The target is a VRR-NUC domain-containing protein from Enterobacteriaceae.

Target sequence: MASVIARLEQDLAPSVHAKALTQLANKPELLKGNYEHWDQVRYFDFMHRKHREIYELLHATPNGGARSDKVGFDMKAEGQKKGYPDATLDAARGVYHGLRLELKFGKGRPTPEQLEWQQRLREQGYCYEIVVGWEMMVKMTLRYWLLEPGQSISTD

Starting nanobody, numbered sequentially along the chain: QVQLQESGGGLVQPGGSLRLSCAASGFKVSLVNMGWFRQAPGKEREFVAASYAVIDTTNYADSVKGRFTISTDNAKNTVYLQMNSLNSGDTAVYYCAADLLLHEDTRNPRNYQYWGQGTQVTVSS

Structure prediction before any mutation:
């Protein structure tokens, strides 16, 4: 009885993504200068709420943000590489072994490192897409998930 | 492989209600845009209601707004159209449609790749 009640209460608790968005709603100034960060939070919040099966195979790569020189050095010493995609979906669909997504905001453009990763991952059989905004990121994720065996992603 | 089958049509008096169902197979309805369209004899197919999966929103034709509600039951992989306060202008064959390409314009029938066979709704006294 008690463990079932505790589990139900745990399932109703807001996610870390939902908690972050509540903080943004209470302090809109947090958005300034961090539009890409908040779009990624919106993406993960939406996927957690509406597409839990897909969400359980999604993972974010810790690629950015302000850091001390020591933290930055340690992450690179542990193998972090510049330009690796922001999000990873570890599900095989269509002709692909998995989906890799780079999120941009506004008029953001891919860096040379990101384009190099795109080529490498595509050569290894991954779907790698650079998308602008969290809504397009959701669209690409759903399009990828819907691929039948033998299909390739096409964008219109 | 992809199939859409409508049901729930019939004869109803003005002011009455009906719920249309669209059972889907070959894809999950939660992942795609689902739309309802209707066509009266001698007229072009017109938009009724749709869902836009990318941001989980719904859209309605002005003529049905407030009277009709689109919804889903994901466990049954079925989309519904609840139609209330029916009038003679609602008489038509109703079609369920799916847009797996997730076009932002959900009102345009050309953006839907799969269609059901339709179910007749007749509103008469």
């Amino acid at each position: 009885m008690a463990s079932v009640i505790a589990r139900l209460e745990q399932d109703l608790a807001p996610s870390v993504h939902a908690k972050a968005l509540t903080q943004l709603a209470n302090k809109p100034e947090l958005l300034k200068g961090n539009y890409e960060h908040w779009d990624q939070v919106r993406y993960f919040d939406f996927m957690h709420r509406k597409h839990r099966e897909i969400y359980e195979l999604l993972h974010a790569t810790p690629n950015g943000g302000a850091r001390s020189d020591k933290v930055g050095f340690d992450m690179k010493a542990e193998g972090q590489k510049k330009g690796y995609p922001d999000a990873t979906l570890d599900a095989a669909r269509g002709v692909y072994h998995g989906l890799r997504l780079e999120l941009k905001f506004g008029k953001g453009r891919p860096t040379p490192e990101q384009l190099e990763w795109q080529q490498r991952l595509r050569e290894q059989g991954y779907c790698y897409e650079i998308v602008v905004g969290w809504e397009m990121m959701v669209k690409m994720t759903l399009r990828y998930w819907l691929l039948e065996p033998g299909q390739s992603i096409s964008t219109d | 492989q992809v199939q859409l089958q409508e049901s729930g049509g019939g004869l109803v008096q003005p002011g009455g209600s009906l719920r249309l169902s669209c059972a889907a197979s070959g894809f999950k309805v939660s992942l795609v845009n689902m739309g309802w369209f209707r066509q009266a004899p001698g007229k072009e197919r017109e938009f009724v209601a749709a869902s836009y999966a990318v941001i989980d929103t719904t859209n309605y034709a002005d003529s049905v707004k407030g009277r009709f509600t689109i919804s889903t039951d994901n466990a049954k992989n079925t989309v519904y159209l609840q139609m209330n306060s029916l009038n003679s202008g609602d008489t038509a064959v109703y079609y369920c449609a799916a847009d797996l390409l997730l076009h932002e314009d959900t009102r345009n029938p050309r953006n839907y790749q799969y269609w059901g066979q339709g179910t007749q709704v007749t509103v008469s006294s």

Every structure and binding effect described here is a computational prediction rather than a measurement.

The first step is A53L/I55M, which the model says greatly weakens the interface. In the starting design's CDR2, Ala53 grazes target Phe46 and Leu142, while Ile55 rests against target Trp134 and Glu135. The variant has no reliable docked position, so there are no new contacts to read and neither substitution can be singled out. The starting design remains the parent.

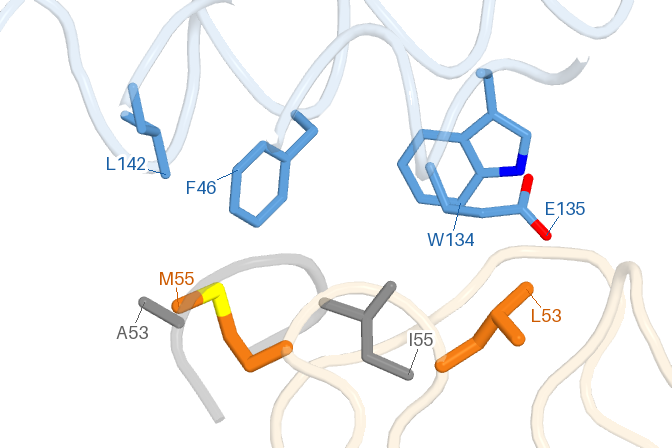
A53L/I55M near target Phe46, Trp134, Glu135 and Leu142, with old side chains in gray, new ones in orange and target residues in blue. Each close-up shows one of several predicted models, with close polar atoms joined by dashes; the description keeps to bonds found in a majority of the models.

The I55N substitution sharply boosts predicted affinity. Ile55 offers only nonpolar contact to target Trp134 and Glu135, whereas Asn55 stays against Glu135 and hydrogen-bonds to it. An amide can donate a hydrogen bond to a carboxylate, which plausibly outweighs the lost contact with Trp134. I55N is carried forward.

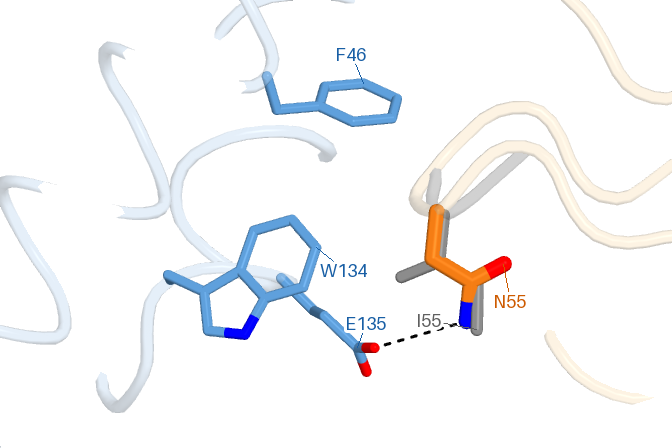
I55N with target Phe46, Trp134 and Glu135.

With A53V/N55G/L101N, the nanobody is predicted to be a poorer binder than the parent. Val53 makes firmer contact with target Leu142, but Gly55 has no side chain to keep the hydrogen bond to target Glu135. In CDR3, Asn101 only brushes target Lys139 and Arg143, as the leucine does. The missing hydrogen bond is a reasonable suspect, though it is not tested alone here. The parent is kept.

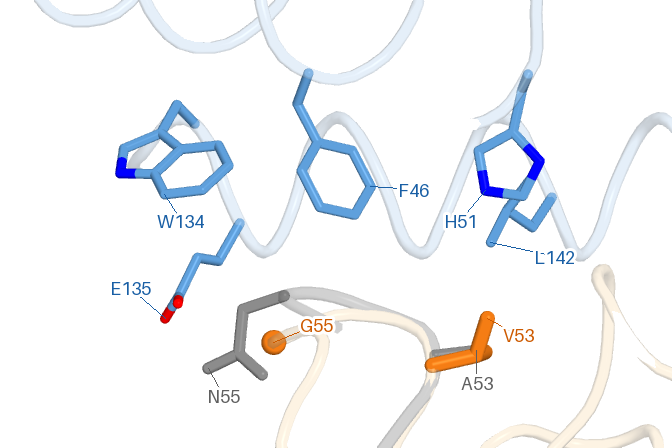
A53V and N55G with target Phe46, His51, Trp134, Glu135 and Leu142.

The L31I variant is expected to lose affinity. In CDR1, Leu31 lies against target Trp145 and Leu146. Ile31 keeps Leu146 and picks up His51 and Leu142, but gives up Trp145, and binder Leu102 loses contact with target Arg143. Both side chains are hydrophobic, so shape is the likely issue: isoleucine branches close to the backbone and may reach the tryptophan less easily. Leu31 stays.

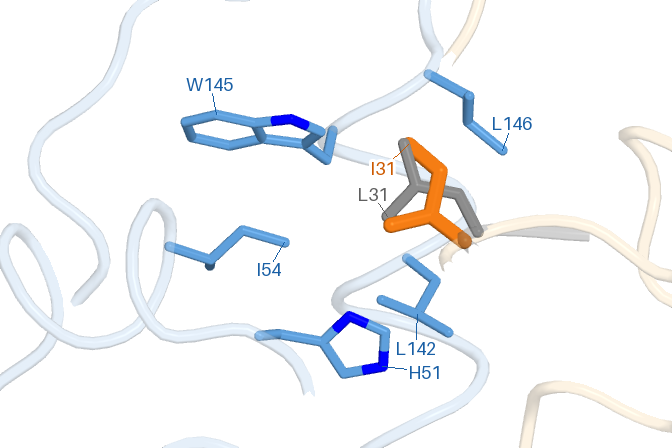
L31I among target His51, Ile54, Leu142, Trp145 and Leu146.

Set against the parent, D56E underperforms in the prediction. Asp56 in CDR2 sits against target Phe46 and Lys50 and forms a salt bridge with the lysine. Glu56 keeps all of this and adds a salt bridge to target Arg49, so the contacts do not explain the loss. A longer, more flexible side chain may cost more to hold in place. Asp56 is retained.

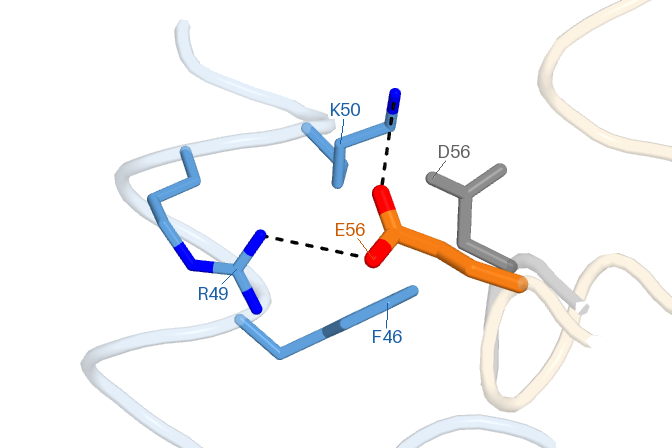
D56E with target Phe46, Arg49 and Lys50.

Relative to the parent, V54A/N55I makes a much poorer predicted binder. The parent's Val54 nestles against target Glu135, Val138 and Lys139, next to the hydrogen bond from Asn55. The substitutions shrink the valine and remove the amide, and the model finds no dependable binding arrangement. Returning to Ile55 undoes an earlier gain, so the cost of Ala54 itself is unknown. Neither is adopted.

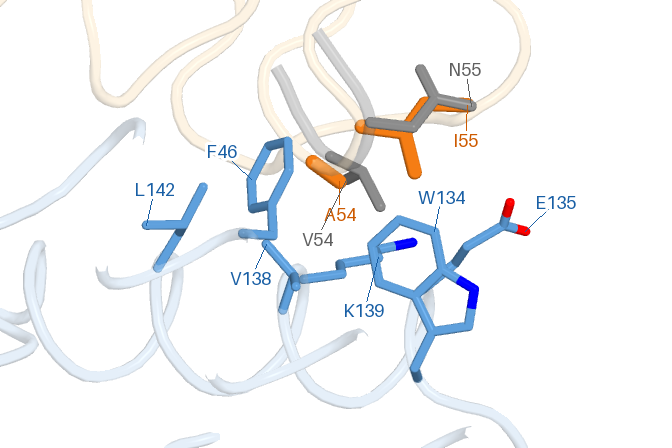
V54A/N55I near target Phe46, Trp134, Glu135, Val138, Lys139 and Leu142.

For K28P/V32P, the model reports a weaker interface. Both positions lie in CDR1. Pro28 cannot replace the salt bridge from Lys28 to target Glu53, and Pro32 only skims target Leu146, which Val32 contacts properly. Binder Leu100 gains contact with Leu146, while Asn55 sits less snugly against target Glu135. The lost charge pair and proline's restriction of the backbone could each contribute. The parent is unchanged.

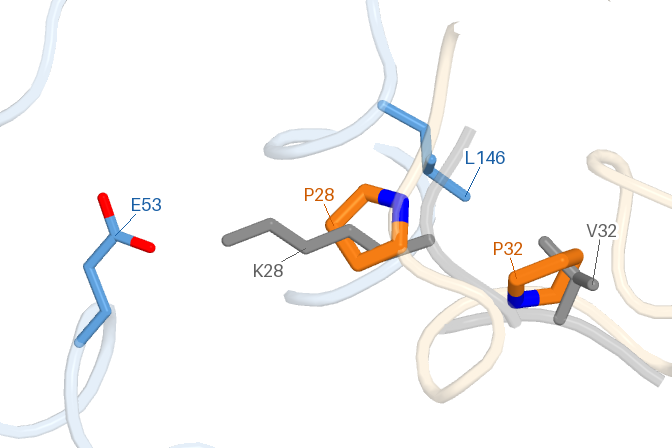
K28P/V32P with target Glu53 and Leu146.

The L100K/L102Q pair raises computed affinity. In CDR3, Leu100 makes only glancing contact with target Arg143 and Leu146. Lys100 lies against Leu146 and forms a salt bridge with target Glu148, a natural use of a hydrocarbon stem with a charged tip. Gln102 keeps the leucine's backbone hydrogen bond to target Lys139 and its contacts with Lys139 and Leu142, but releases Arg143. Binder Leu101 now settles against that arginine and makes a backbone hydrogen bond with it, while binder Val32 loses Leu146. The gain belongs to the pair, and this variant becomes the parent.

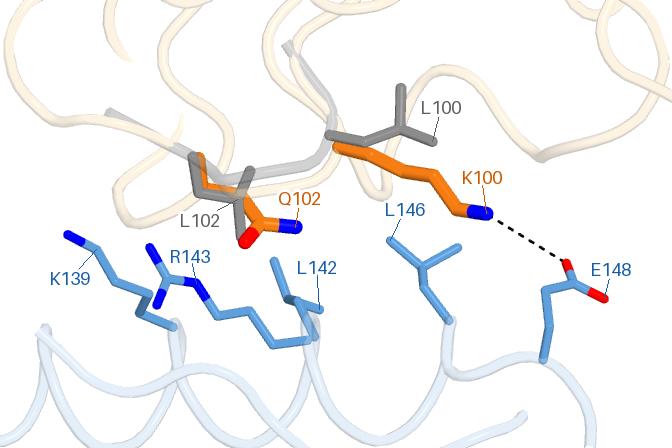
L100K/L102Q with target Lys139, Leu142, Arg143, Leu146 and Glu148.

N55Y is expected to give a poorer binder than this parent. Tyr55 still leans on target Glu135, but the hydrogen bond is gone. Tyrosine has a donor too, but it sits at the far end of a rigid ring, which suggests that the placement of the donor matters as much as its presence. Asn55 stays.

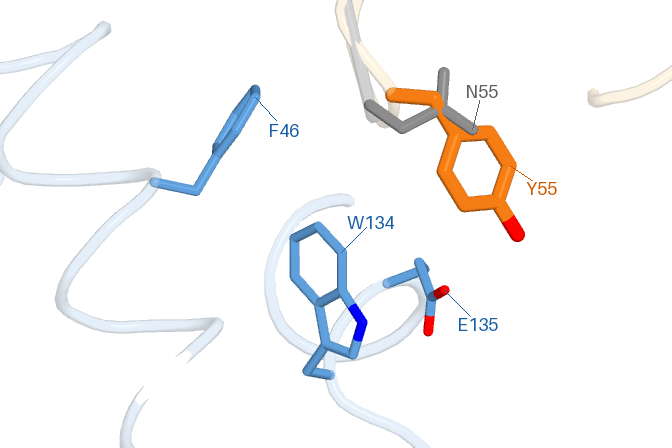
N55Y with target Phe46, Trp134 and Glu135.

The N55S/L101I variant is predicted to lose a great deal of affinity. Ser55, perhaps too short, makes no hydrogen bond to target Glu135 and only grazes it and Phe46. Ile101 preserves the backbone hydrogen bond with target Arg143 but no longer rests against that residue, and binder Gln102 loses target Leu142. CDR2 and CDR3 both give up contacts, so the loss cannot be assigned to either substitution. Both are dropped.

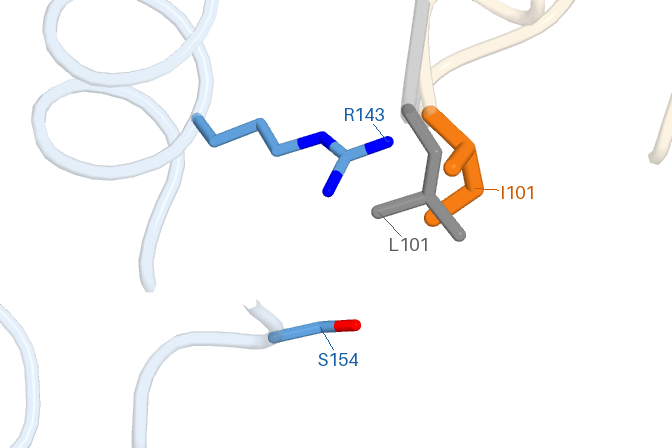
L101I with target Arg143 and Ser154.

In the prediction, A53Y falls far short of the parent. Ala53 has only slight contact with target Phe46 and Leu142, and with tyrosine there the model cannot place the nanobody with confidence. Leucine at this position accompanied the same result, whereas the valine variant still docked. The likely reading is that there is little room here for a large side chain. Ala53 is retained.

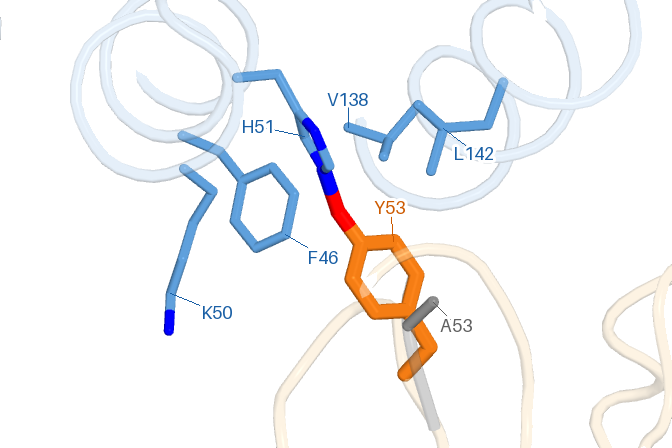
A53Y near target Phe46, Lys50, His51, Val138 and Leu142.

Relative to the parent, L31M/E104D/R110S makes a better predicted binder. Met31 keeps the leucine's contacts with target Trp145 and Leu146 and extends to Ile54 and Leu142, as a flexible, unbranched side chain might in an uneven hydrophobic patch. In CDR3, Asp104 forms a salt bridge with target Lys139, which Glu104 merely brushes. Position 110 has no persistent target contact as either arginine or serine. Elsewhere, binder Lys100 gains a hydrogen bond to the backbone of target Leu146, and binder Val54 loses target Val138. Met31 and Asp104 are plausible contributors, but neither is isolated. All three substitutions pass into the new parent.

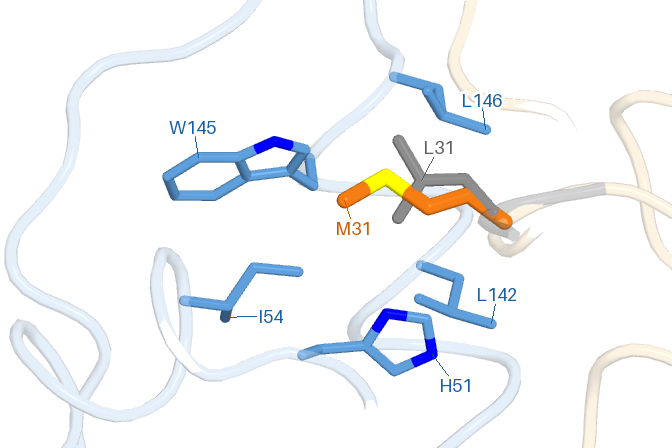
L31M among target His51, Ile54, Leu142, Trp145 and Leu146.

The model says A53G weakens the interface severely. Gly53 skims target Phe46 and Leu142 just as alanine does. Binder Val54 regains target Val138, and binder Gln102 shifts its side-chain contact from target Leu142 to Lys139. These small changes do not account for so large a loss. Glycine may loosen CDR2, in which case the position needs some side chain but tolerates little bulk. The parent keeps Ala53.

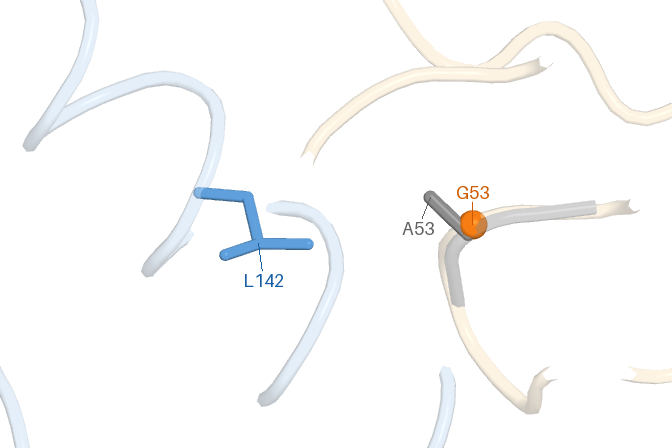
A53G beside target Leu142.

The K28R/N55M/Q102D combination badly compromises predicted affinity. Arg28 preserves the salt bridge with target Glu53. Met55 lies against target Trp134 and Glu135, as Asn55 does in this parent, but lacks the hydrogen bond. Asp102 loses the backbone hydrogen bond to target Lys139 and nearly all contact with Leu142, and it forms no salt bridge with the lysine. Binder Val54 regains target Val138. The losses at positions 55 and 102 are the likelier causes, and the set is not kept.

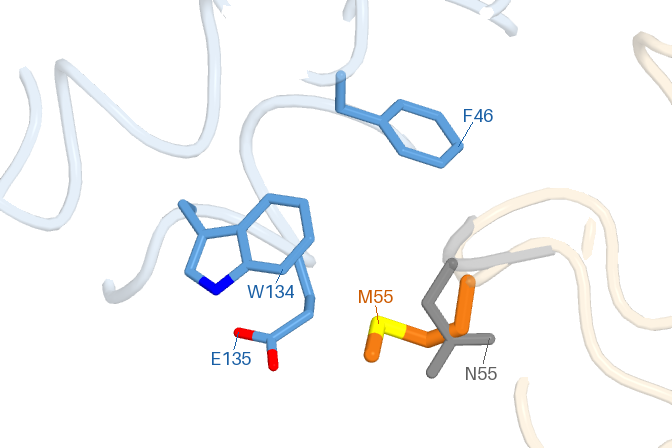
N55M with target Phe46, Trp134 and Glu135.

With F27W/A53V/N55D, the design is predicted to bind less well than the parent. In CDR1, Trp27 just reaches target Leu146, where Phe27 has no steady contact. Val53 touches target Phe46 and Leu142 as lightly as alanine does, and binder Val54 again picks up target Val138. Asp55 loses target Glu135 altogether and only brushes Phe46 and Trp134. Aspartate resembles asparagine in shape but replaces a donor with a negative charge, which the glutamate would probably repel. That fits the loss without proving its cause. The parent stands.

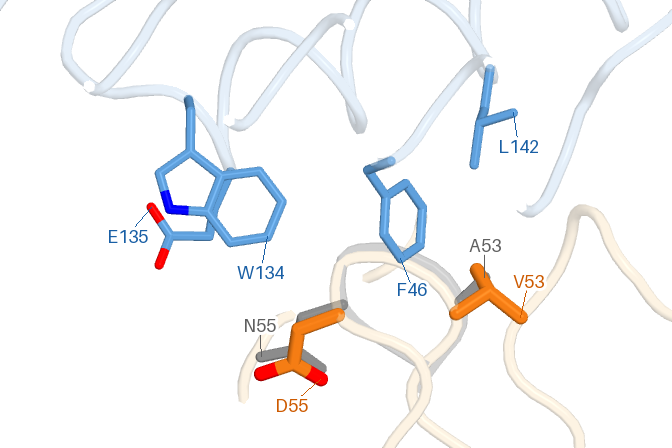
A53V and N55D with target Phe46, Trp134, Glu135 and Leu142.

The S30D/K100N/L101K variant is computed to lose affinity. Asp30 in CDR1 contacts target His51 more closely than serine does. Asn100, shorter than lysine and uncharged, gives up the salt bridge to target Glu148, the hydrogen bond to the Leu146 backbone and most contact with that leucine. Lys101 keeps the backbone hydrogen bond with target Arg143 but no longer lies against it, possibly because the charges are alike. Binder Gln102 trades target Leu142 for Lys139. The CDR3 losses appear to outweigh any benefit in CDR1, and the parent is kept.

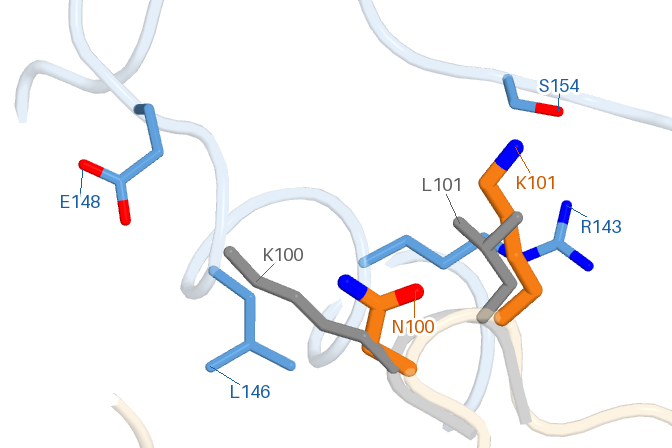
K100N and L101K with target Arg143, Leu146, Glu148 and Ser154.

The best design overall carries L31M/I55N/L100K/L102Q/E104D/R110S. It is predicted to bind far better than the starting nanobody, with a confidently modelled interface.

Final sequence: QVQLQESGGGLVQPGGSLRLSCAASGFKVSMVNMGWFRQAPGKEREFVAASYAVNDTTNYADSVKGRFTISTDNAKNTVYLQMNSLNSGDTAVYYCAADKLQHDDTRNPSNYQYWGQGTQVTVSS

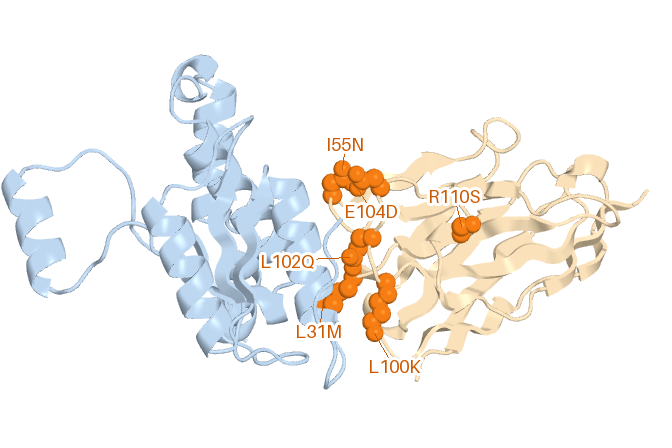
The whole final complex, with the target in pale blue, the binder in pale orange and the side chains that differ from the start as orange spheres.

The predictions favor a binder that covers the hydrophobic faces of this target's helices and pairs with the charges around them. The clearest preference is in CDR2, for a compact, neutral hydrogen-bond donor facing target Glu135: Asn55 is the only residue tried there that makes the bond. Around it, the favored residues are Ala53, Val54 against target Glu135 and Lys139, and the short acid Asp56 against target Phe46 and Lys50.

In CDR1, the predictions favor a positive charge at position 28 for target Glu53, and a flexible hydrophobic residue such as Met31 that reaches target Trp145 along with Ile54, Leu142 and Leu146. In CDR3, they favor the long, basic Lys100 for target Leu146 and Glu148, Leu101 against target Arg143, Gln102 with its backbone bonded to target Lys139, and the acidic Asp104 paired with that same lysine. Support for Met31 and the CDR3 choices comes from combined substitutions, so their individual worth is less certain.

The substitutions to avoid on their own evidence are glycine or tyrosine at binder position 53, isoleucine at 31, isoleucine or tyrosine at 55, and glutamate at 56. Prolines in CDR1 and an acid at 55 or 102 are suspect, though they appear only in combinations. An added contact does not guarantee better predicted binding, and a residue as lightly engaged as Ala53 can still be hard to replace.